# Fitting a minibinder to a greasy, charged helical surface

How do you cover a greasy patch surrounded by charges? The target, a DUF2508 family protein from a Bacillota bacterium, poses this problem with a mostly helical site where aromatic and aliphatic side chains lie among acids and bases. A binder has to bury the former without leaving the latter short of water or a partner.

Target sequence: MKEFSFRKRSKQAPEETTLEDEVRAACREWQLAEQIFREVQPEFIDSAILHWKSMEERYRVLLRRILSERTANEV

Starting minibinder, 89 residues: DDELEEEVVELFVEAFGLDDEDVREVREEMRDPIRRIANDPHAPDFIVAAYRVARRFSDDAGEIKELLLRLLDKVLRFIAAAEARRRRQ

This is the structural model for those sequences.
């Protein structure tokens, strides 16, 4: 009866990162990436567009995942 | 859509002073991105496509970015208008 207690307690940090929280954060990051694209100096267009597209793809993946979980849990 | 396509072509012409052959090229290259935004409204994918096309006509990053910002505003308005029309039935 010993160090397993540390492992149980450490899961508190992961509990703050629910899938719903990840979807909200991804949405905010996607919106921020659009604003960054609007504001960057022209020589940074490439990286800003790629970052913006990356944040959108991440958001789309997370949306698909949460929808899949809801459908599976409603059985 | 046809209306968005004409607005997109106009912005490219205003940005780069395109002749008729270049206009035809822009129209062909942007047709699929425009169709996609009408069915699956993801502005970054549209802007990536427009950026790749714009680089064929200019080396000037400032000119290109100005065009992309104008295109982004048009696309976002198009998306908002399409959503409003759907809500009316």
């Amino acid at each position: 009866m010993k160090e397993f207690s540390f492992r149980k307690r450490s899961k508190q940090a992961p509990e703050e990162t629910t899938l719903e929280d990840e979807v909200r954060a991804a949405c905010r990051e996607w919106q921020l990436a659009e604003q960054i694209f609007r504001e960057v100096q022209p020589e940074f267009i490439d990286s800003a567009i790629l970052h913006w597209k990356s944040m959108e793809e991440r958001y789309r993946v997370l949306l698909r995942r949460i929808l899949s979980e809801r459908t599976a849990n409603e059985v | 859509d046809d209306e968005l396509e004409e607005e997109v072509v106009e912005l490219f012409v205003e940005a780069f002073g395109l002749d008729d052959e270049d206009v035809r090229e822009v129209r062909e290259e942007m047709r699929d991105p425009i169709r996609r935004i009408a069915n699956d409204p993801h502005a970054p994918d549209f802007i990536v496509a427009a950026y790749r096309v714009a680089r064929r006509f200019s080396d000037d990053a400032g000119e290109i970015k100005e065009l992309l910002l104008r295109l982004l505003d048009k696309v976002l308005r198009f998306i908002a208008a399409a959503e409003a029309r759907r809500r009316r039935q």

Everything said here about binding, structures and outcomes alike, comes from computation rather than measurement.

The binder meets the target with helices 3 and 4 and the loop leading into helix 3. Each candidate makes one mutation in the incumbent, the best design so far, and is compared with it. Mutated positions always belong to the binder.

## L68Q

Q: L68, in helix 4, rests against target F37. What happens with a polar glutamine there?

A: The modelled interaction gets weaker. Q68 still reaches F37, but binder Y51 and A61 lose packing contacts elsewhere. An amide is probably a poor substitute for leucine beside an aromatic ring. L68 stays.

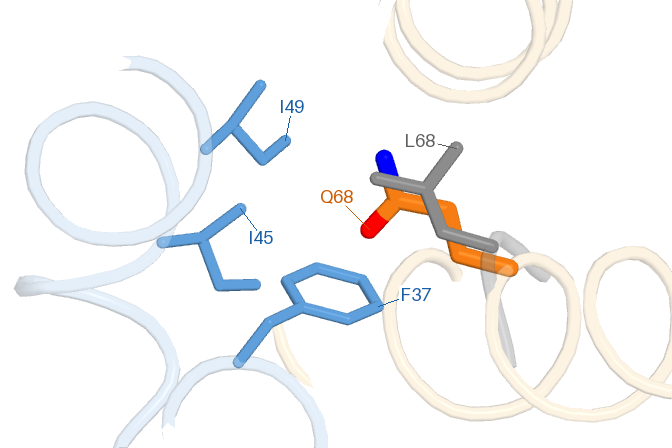
L68Q beside target F37, I45 and I49, with the old side chain in gray, the new one in orange and target residues in blue. Only one of the repeated predictions is pictured each time, with dashes for its possible hydrogen bonds; the text goes by what most predictions agree on, which may be fewer bonds.

## P44A

Q: P44, near the start of helix 3, touches target W52, K53 and E56. How does alanine compare?

A: This candidate is a better predicted binder and becomes the incumbent. A44 keeps those neighbors, and the backbones of binder residues 43 to 45 now hydrogen-bond to E56, while binder H42 gives up its own bond to it. Proline has no amide hydrogen, so removing it likely lets the helix's first turn welcome the carboxylate.

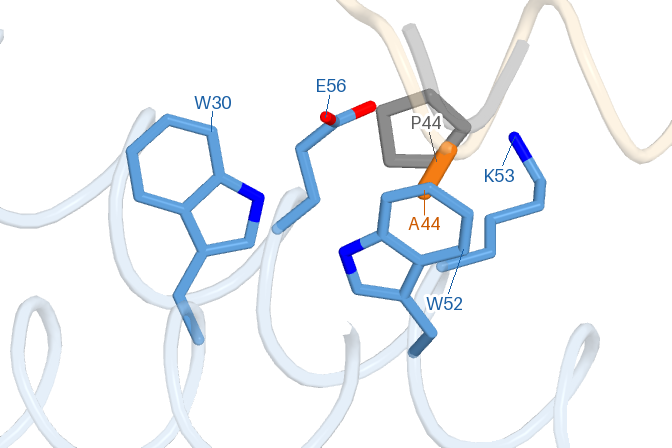
P44A with target W30, W52, K53 and E56.

## L72W

Q: L72, in helix 4, sits among target E34, F37, R38 and W52. What does tryptophan do in its place?

A: The mutation is computed to be unfavorable, so leucine remains. W72 gains a hydrogen bond to E34 and still touches W52, but loses F37 and R38. The rigid ring probably cannot settle where leucine fits.

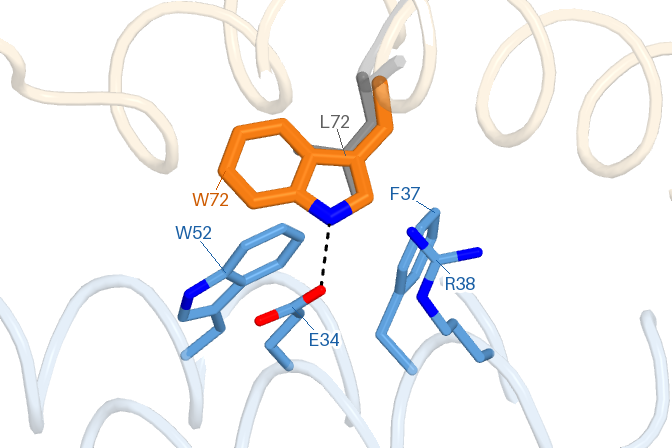
L72W among target E34, F37, R38 and W52.

## K65R

Q: K65, in helix 4, hydrogen-bonds to the backbone of target R38 and V40 and lies against target P42 and I45. Can arginine stand in?

A: Here it makes a far poorer predicted binder, and lysine stays. R65 keeps the same partners, although binder I64 loses touch with target I45. The contacts do not explain so large a drop.

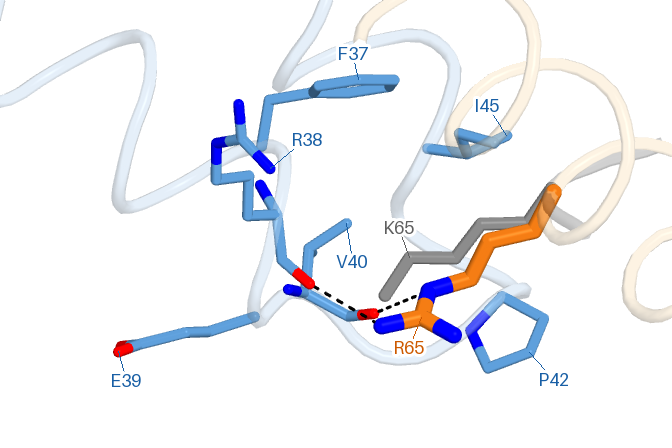
K65R beside target F37 through V40, P42 and I45.

## K65E

Q: What if that same lysine, with its bonds to the target's R38 and V40 backbone, becomes glutamate?

A: The modelled interaction gets much weaker, and the candidate is dropped. It has no reliable predicted placement on the target. Backbone carbonyls need a hydrogen-bond donor, and a carboxylate would presumably repel them instead.

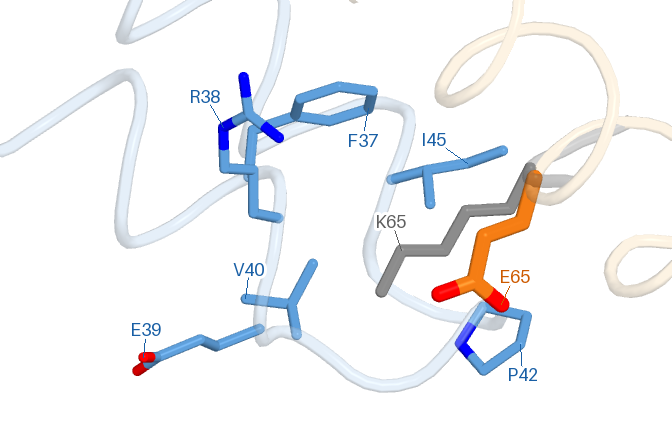
K65E laid onto the earlier design's pose, near target F37 through V40, P42 and I45.

## L69Y

Q: L69, in helix 4, leans on target F37 and R38. How does tyrosine fare?

A: It is computed to be strongly unfavorable, and L69 is retained. The prediction settles on no trustworthy arrangement, so there are no new contacts to read. The longer ring may simply be too bulky here.

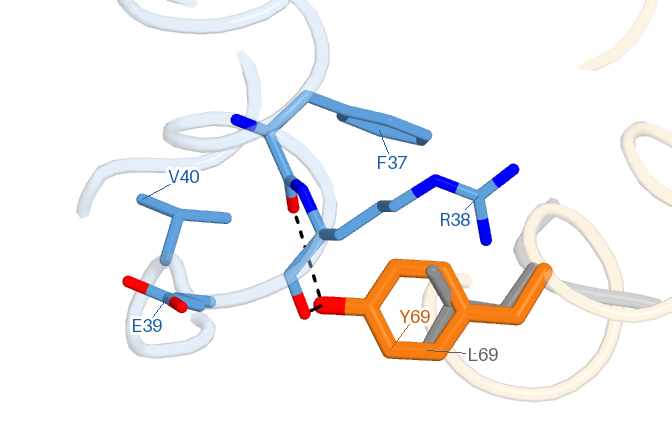
L69Y near target F37, R38, E39 and V40.

## D40Y

Q: D40, in the binder's loop, forms a salt bridge with target R60. What follows from trading it for tyrosine?

A: Predicted binding is about the same, and the incumbent stands. Y40 finds no lasting partner on the target. The lost bridge may be worth little because water competes for charges at the edge of an interface.

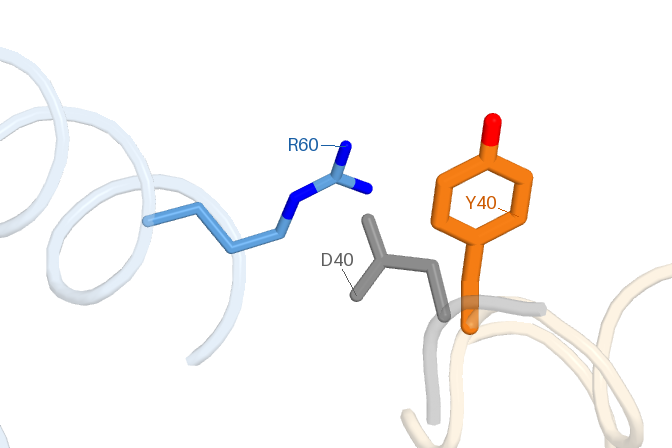
D40Y with target R60.

## H42R

Q: H42, in the same loop, touches target E56 and R60 and hydrogen-bonds to the latter. What does arginine bring?

A: The modelled interaction gets stronger, and H42R joins P44A in the incumbent. R42 keeps both neighbors and forms a salt bridge with target E57, despite coming close to the positive R60. Greater reach and a full charge plausibly suit this pair of glutamates.

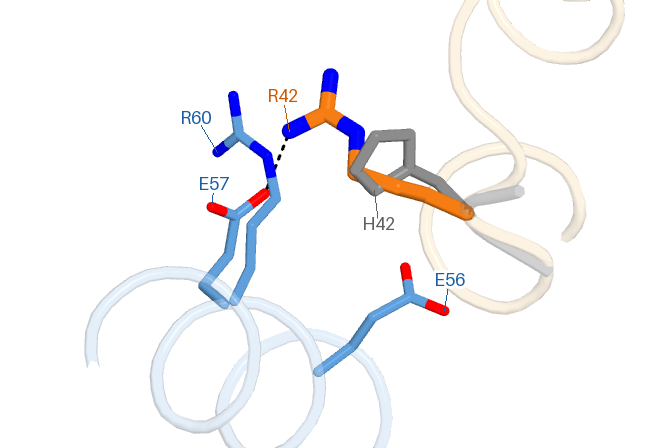
H42R with target E56, E57 and R60.

## G62S

Q: G62, in helix 4, only grazes target P42. Does serine make a difference?

A: Hardly any is predicted, so glycine stays. S62 does make contact with the proline, but the added surface is probably too small to matter.

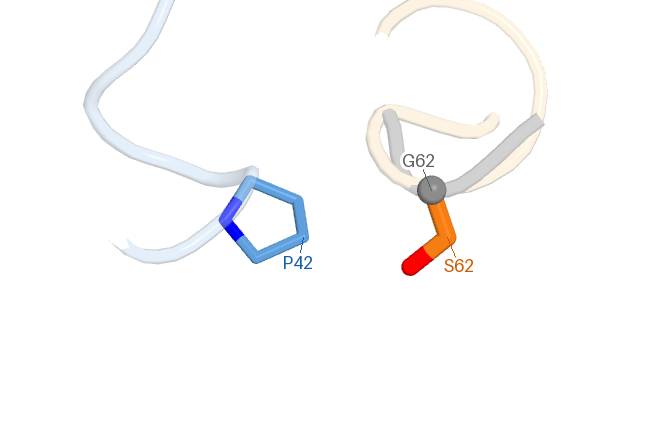
G62S beside target P42.

## I64V

Q: I64, in helix 4, contacts target I45. What is the effect of shortening it to valine?

A: The mutation is computed to be roughly neutral and is not kept. V64 still reaches I45, suggesting that isoleucine's extra carbon is dispensable.

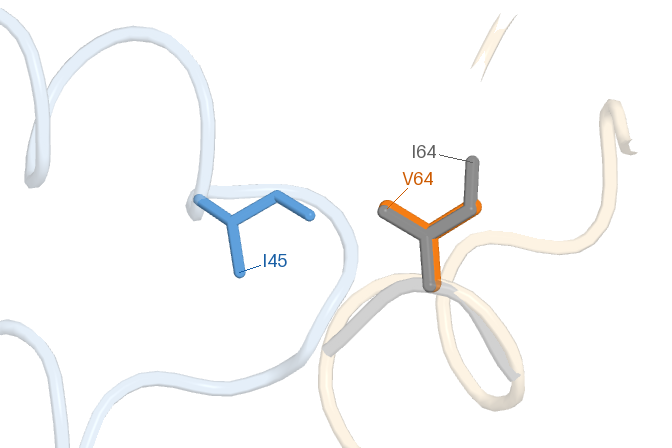
I64V beside target I45.

## V23A

Q: V23, in helix 2, has no regular contact with the target. What does alanine change?

A: The modelled interaction holds about steady, and so valine stays. A23 is also out of contact, which likely accounts for the indifference.

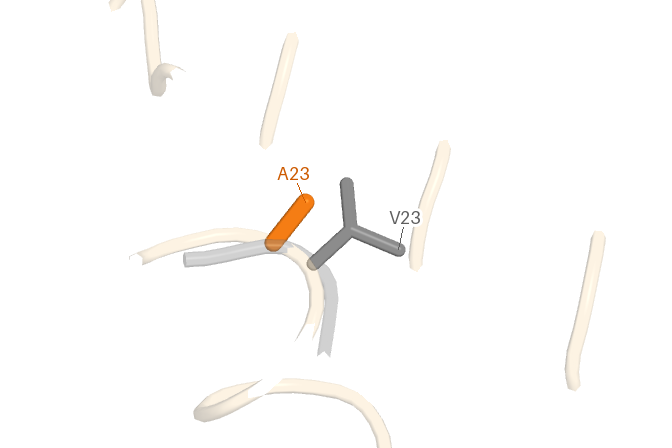
V23A, with no target residue close enough to be drawn.

## V48E

Q: V48, in helix 3, lies against target I49 and K53. How does glutamate do there?

A: The candidate is neither a better nor a poorer predicted binder, and is set aside. E48 keeps both contacts and adds a salt bridge with K53, but binder A43 and A44 lose their backbone bonds to target E56. Gain and loss may cancel.

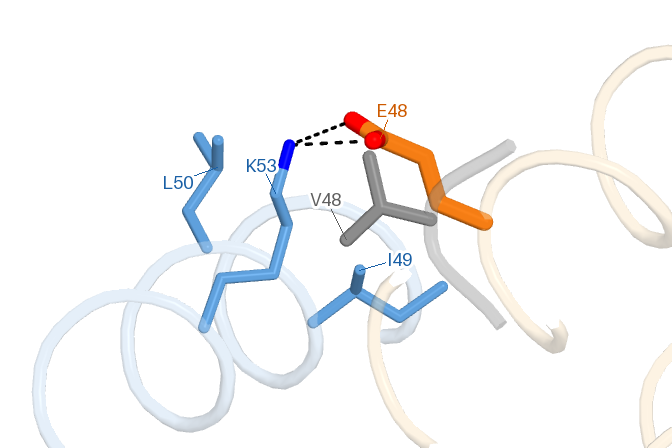
V48E with target I49, L50 and K53.

## I64W

Q: Back at I64, the neighbor of target I45, what happens with tryptophan?

A: The result is a poorer predicted binder, so isoleucine remains. W64 scarcely brushes I45. Since valine keeps that contact and is tolerated, the spot seems to suit a compact aliphatic group more than a broad ring.

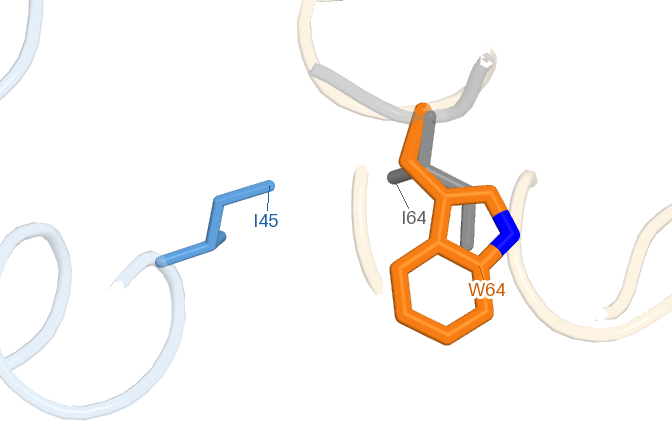
I64W beside target I45.

## A43Y

Q: A43 opens helix 3 and hydrogen-bonds to target E56 through its backbone. What does a tyrosine side chain do?

A: Predicted binding barely moves, and the mutation is not adopted. Y43 keeps the bond and reaches target W30 and W52, while binder R42 and D45 lose packing against target E56 and K53, respectively. The new surface may only offset those losses.

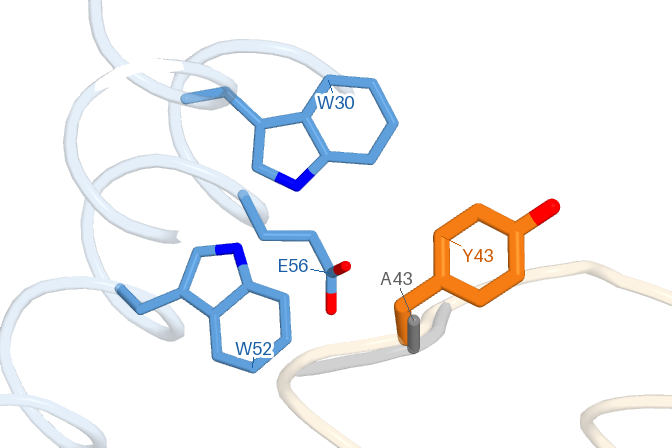
A43Y with target W30, W52 and E56.

## D40E

Q: D40 still pairs with target R60. Does it matter if the acid is one carbon longer?

A: The modelled interaction is essentially unchanged, so D40 stays. E40 makes the same bridge. Together with the tyrosine result, this suggests an undemanding position.

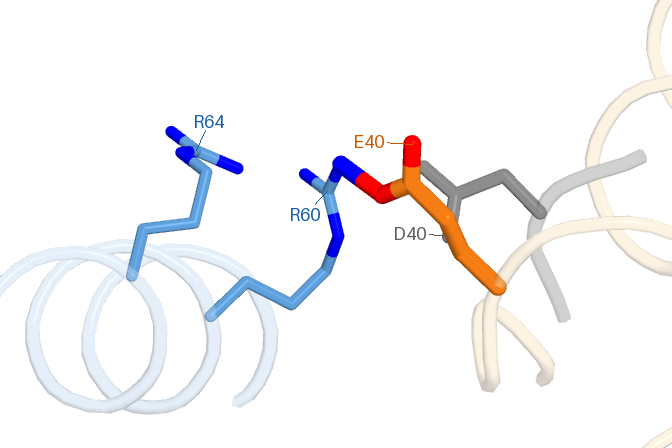
D40E with target R60 and R64.

## A43N

Q: What if A43, with its backbone bond to target E56, becomes asparagine?

A: This is computed to be about neutral, leaving the incumbent in place. N43 keeps the bond and touches target W52. Binder R42 loses its bridge to target E57, so either the new contact compensates or that bridge is not the whole of arginine's value.

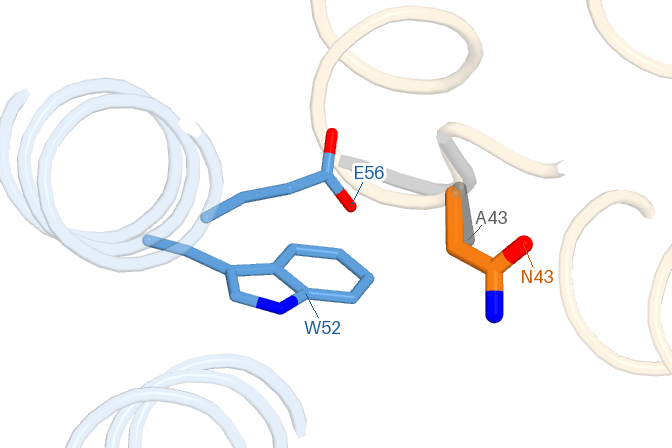
A43N with target W52 and E56.

## A43P

Q: And proline in place of A43, whose backbone bonds to target E56?

A: The mutation is computed to be favorable and enters the incumbent. P43 gives up the hydrogen bond and nestles against target W30 and W52. Tyrosine reaches both rings with no benefit, so contact alone is not the explanation. Proline may fit them more snugly, or stiffen the start of the helix while leaving binder A44 and D45 free to bond to E56.

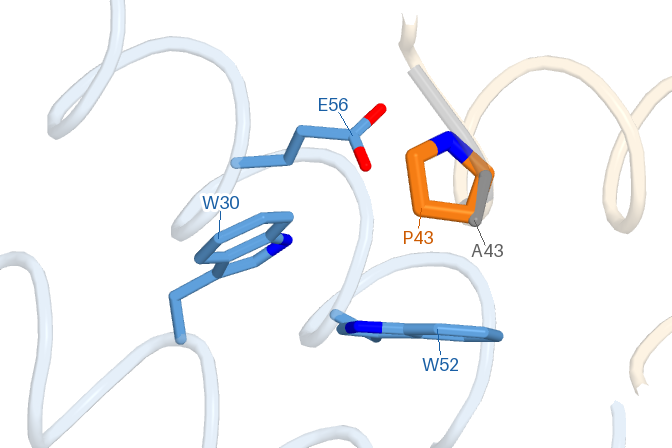
A43P with target W30, W52 and E56.

## K65R with R42 and P43 in place

Q: K65 now hydrogen-bonds to the backbone of target F37, R38 and V40, and touches target P42 and I45. How does arginine fare in this setting?

A: The modelled interaction stays about level, and lysine is kept. R65 retains all those partners except F37, and binder I64 again loses target I45. The contacts do not show why the earlier penalty disappears. Perhaps the mutations adopted since then steady the other end of the interface enough to accommodate arginine.

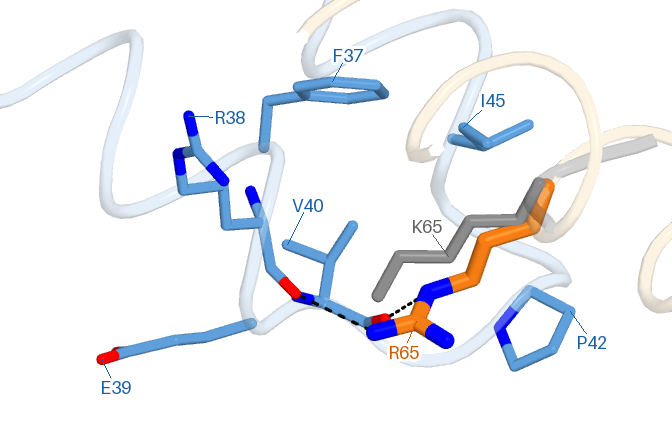
K65R in the design carrying R42 and P43, beside target F37 through V40, P42 and I45.

## The resulting design

The best design overall carries H42R, A43P and P44A. It is a far better predicted binder than the start, and its interface is modelled with confidence.

Final sequence: DDELEEEVVELFVEAFGLDDEDVREVREEMRDPIRRIANDPRPADFIVAAYRVARRFSDDAGEIKELLLRLLDKVLRFIAAAEARRRRQ

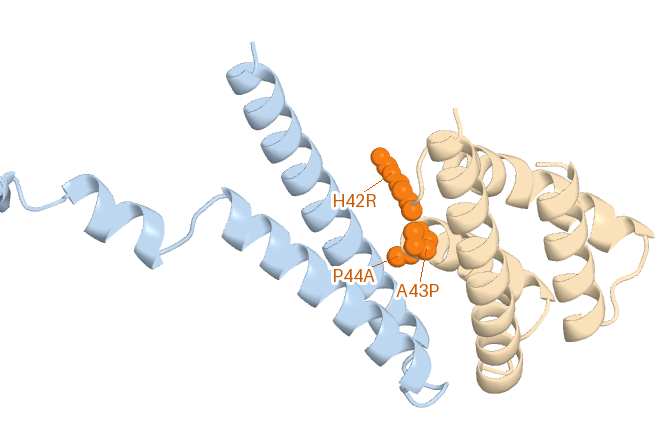
The final complex, with the target in pale blue, the binder in pale orange and the side chains that differ from the start as orange spheres.

## What this target wants

At the entrance to helix 3, the predictions favor arginine at binder position 42, near target E57, proline at 43 against target W30 and W52, and alanine at 44. The backbone of binder residues 44 and 45 then meets target E56. Proline's exact placement matters, since it is favored at 43 and disfavored at 44.

Along helix 4, they favor leucines at 68, 69 and 72 around target F37, and a compact aliphatic residue at 64 against target I45. Position 65 calls for a positive hydrogen-bond donor facing the target backbone. Lysine is the safer choice, as arginine's predicted cost depends on the rest of the design.

Binder I47 and Y51 cover more of the greasy patch, and binder D45 and D73 pair with target K53 and R38, though no mutation tests their importance. Positions 23, 40, 48 and 62 tolerate the substitutions tried.

The predictions argue against an acid at 65, glutamine at 68, and large aromatics at 64, 69 or 72. An extra salt bridge or hydrogen bond does not guarantee a predicted gain, so check what each one displaces.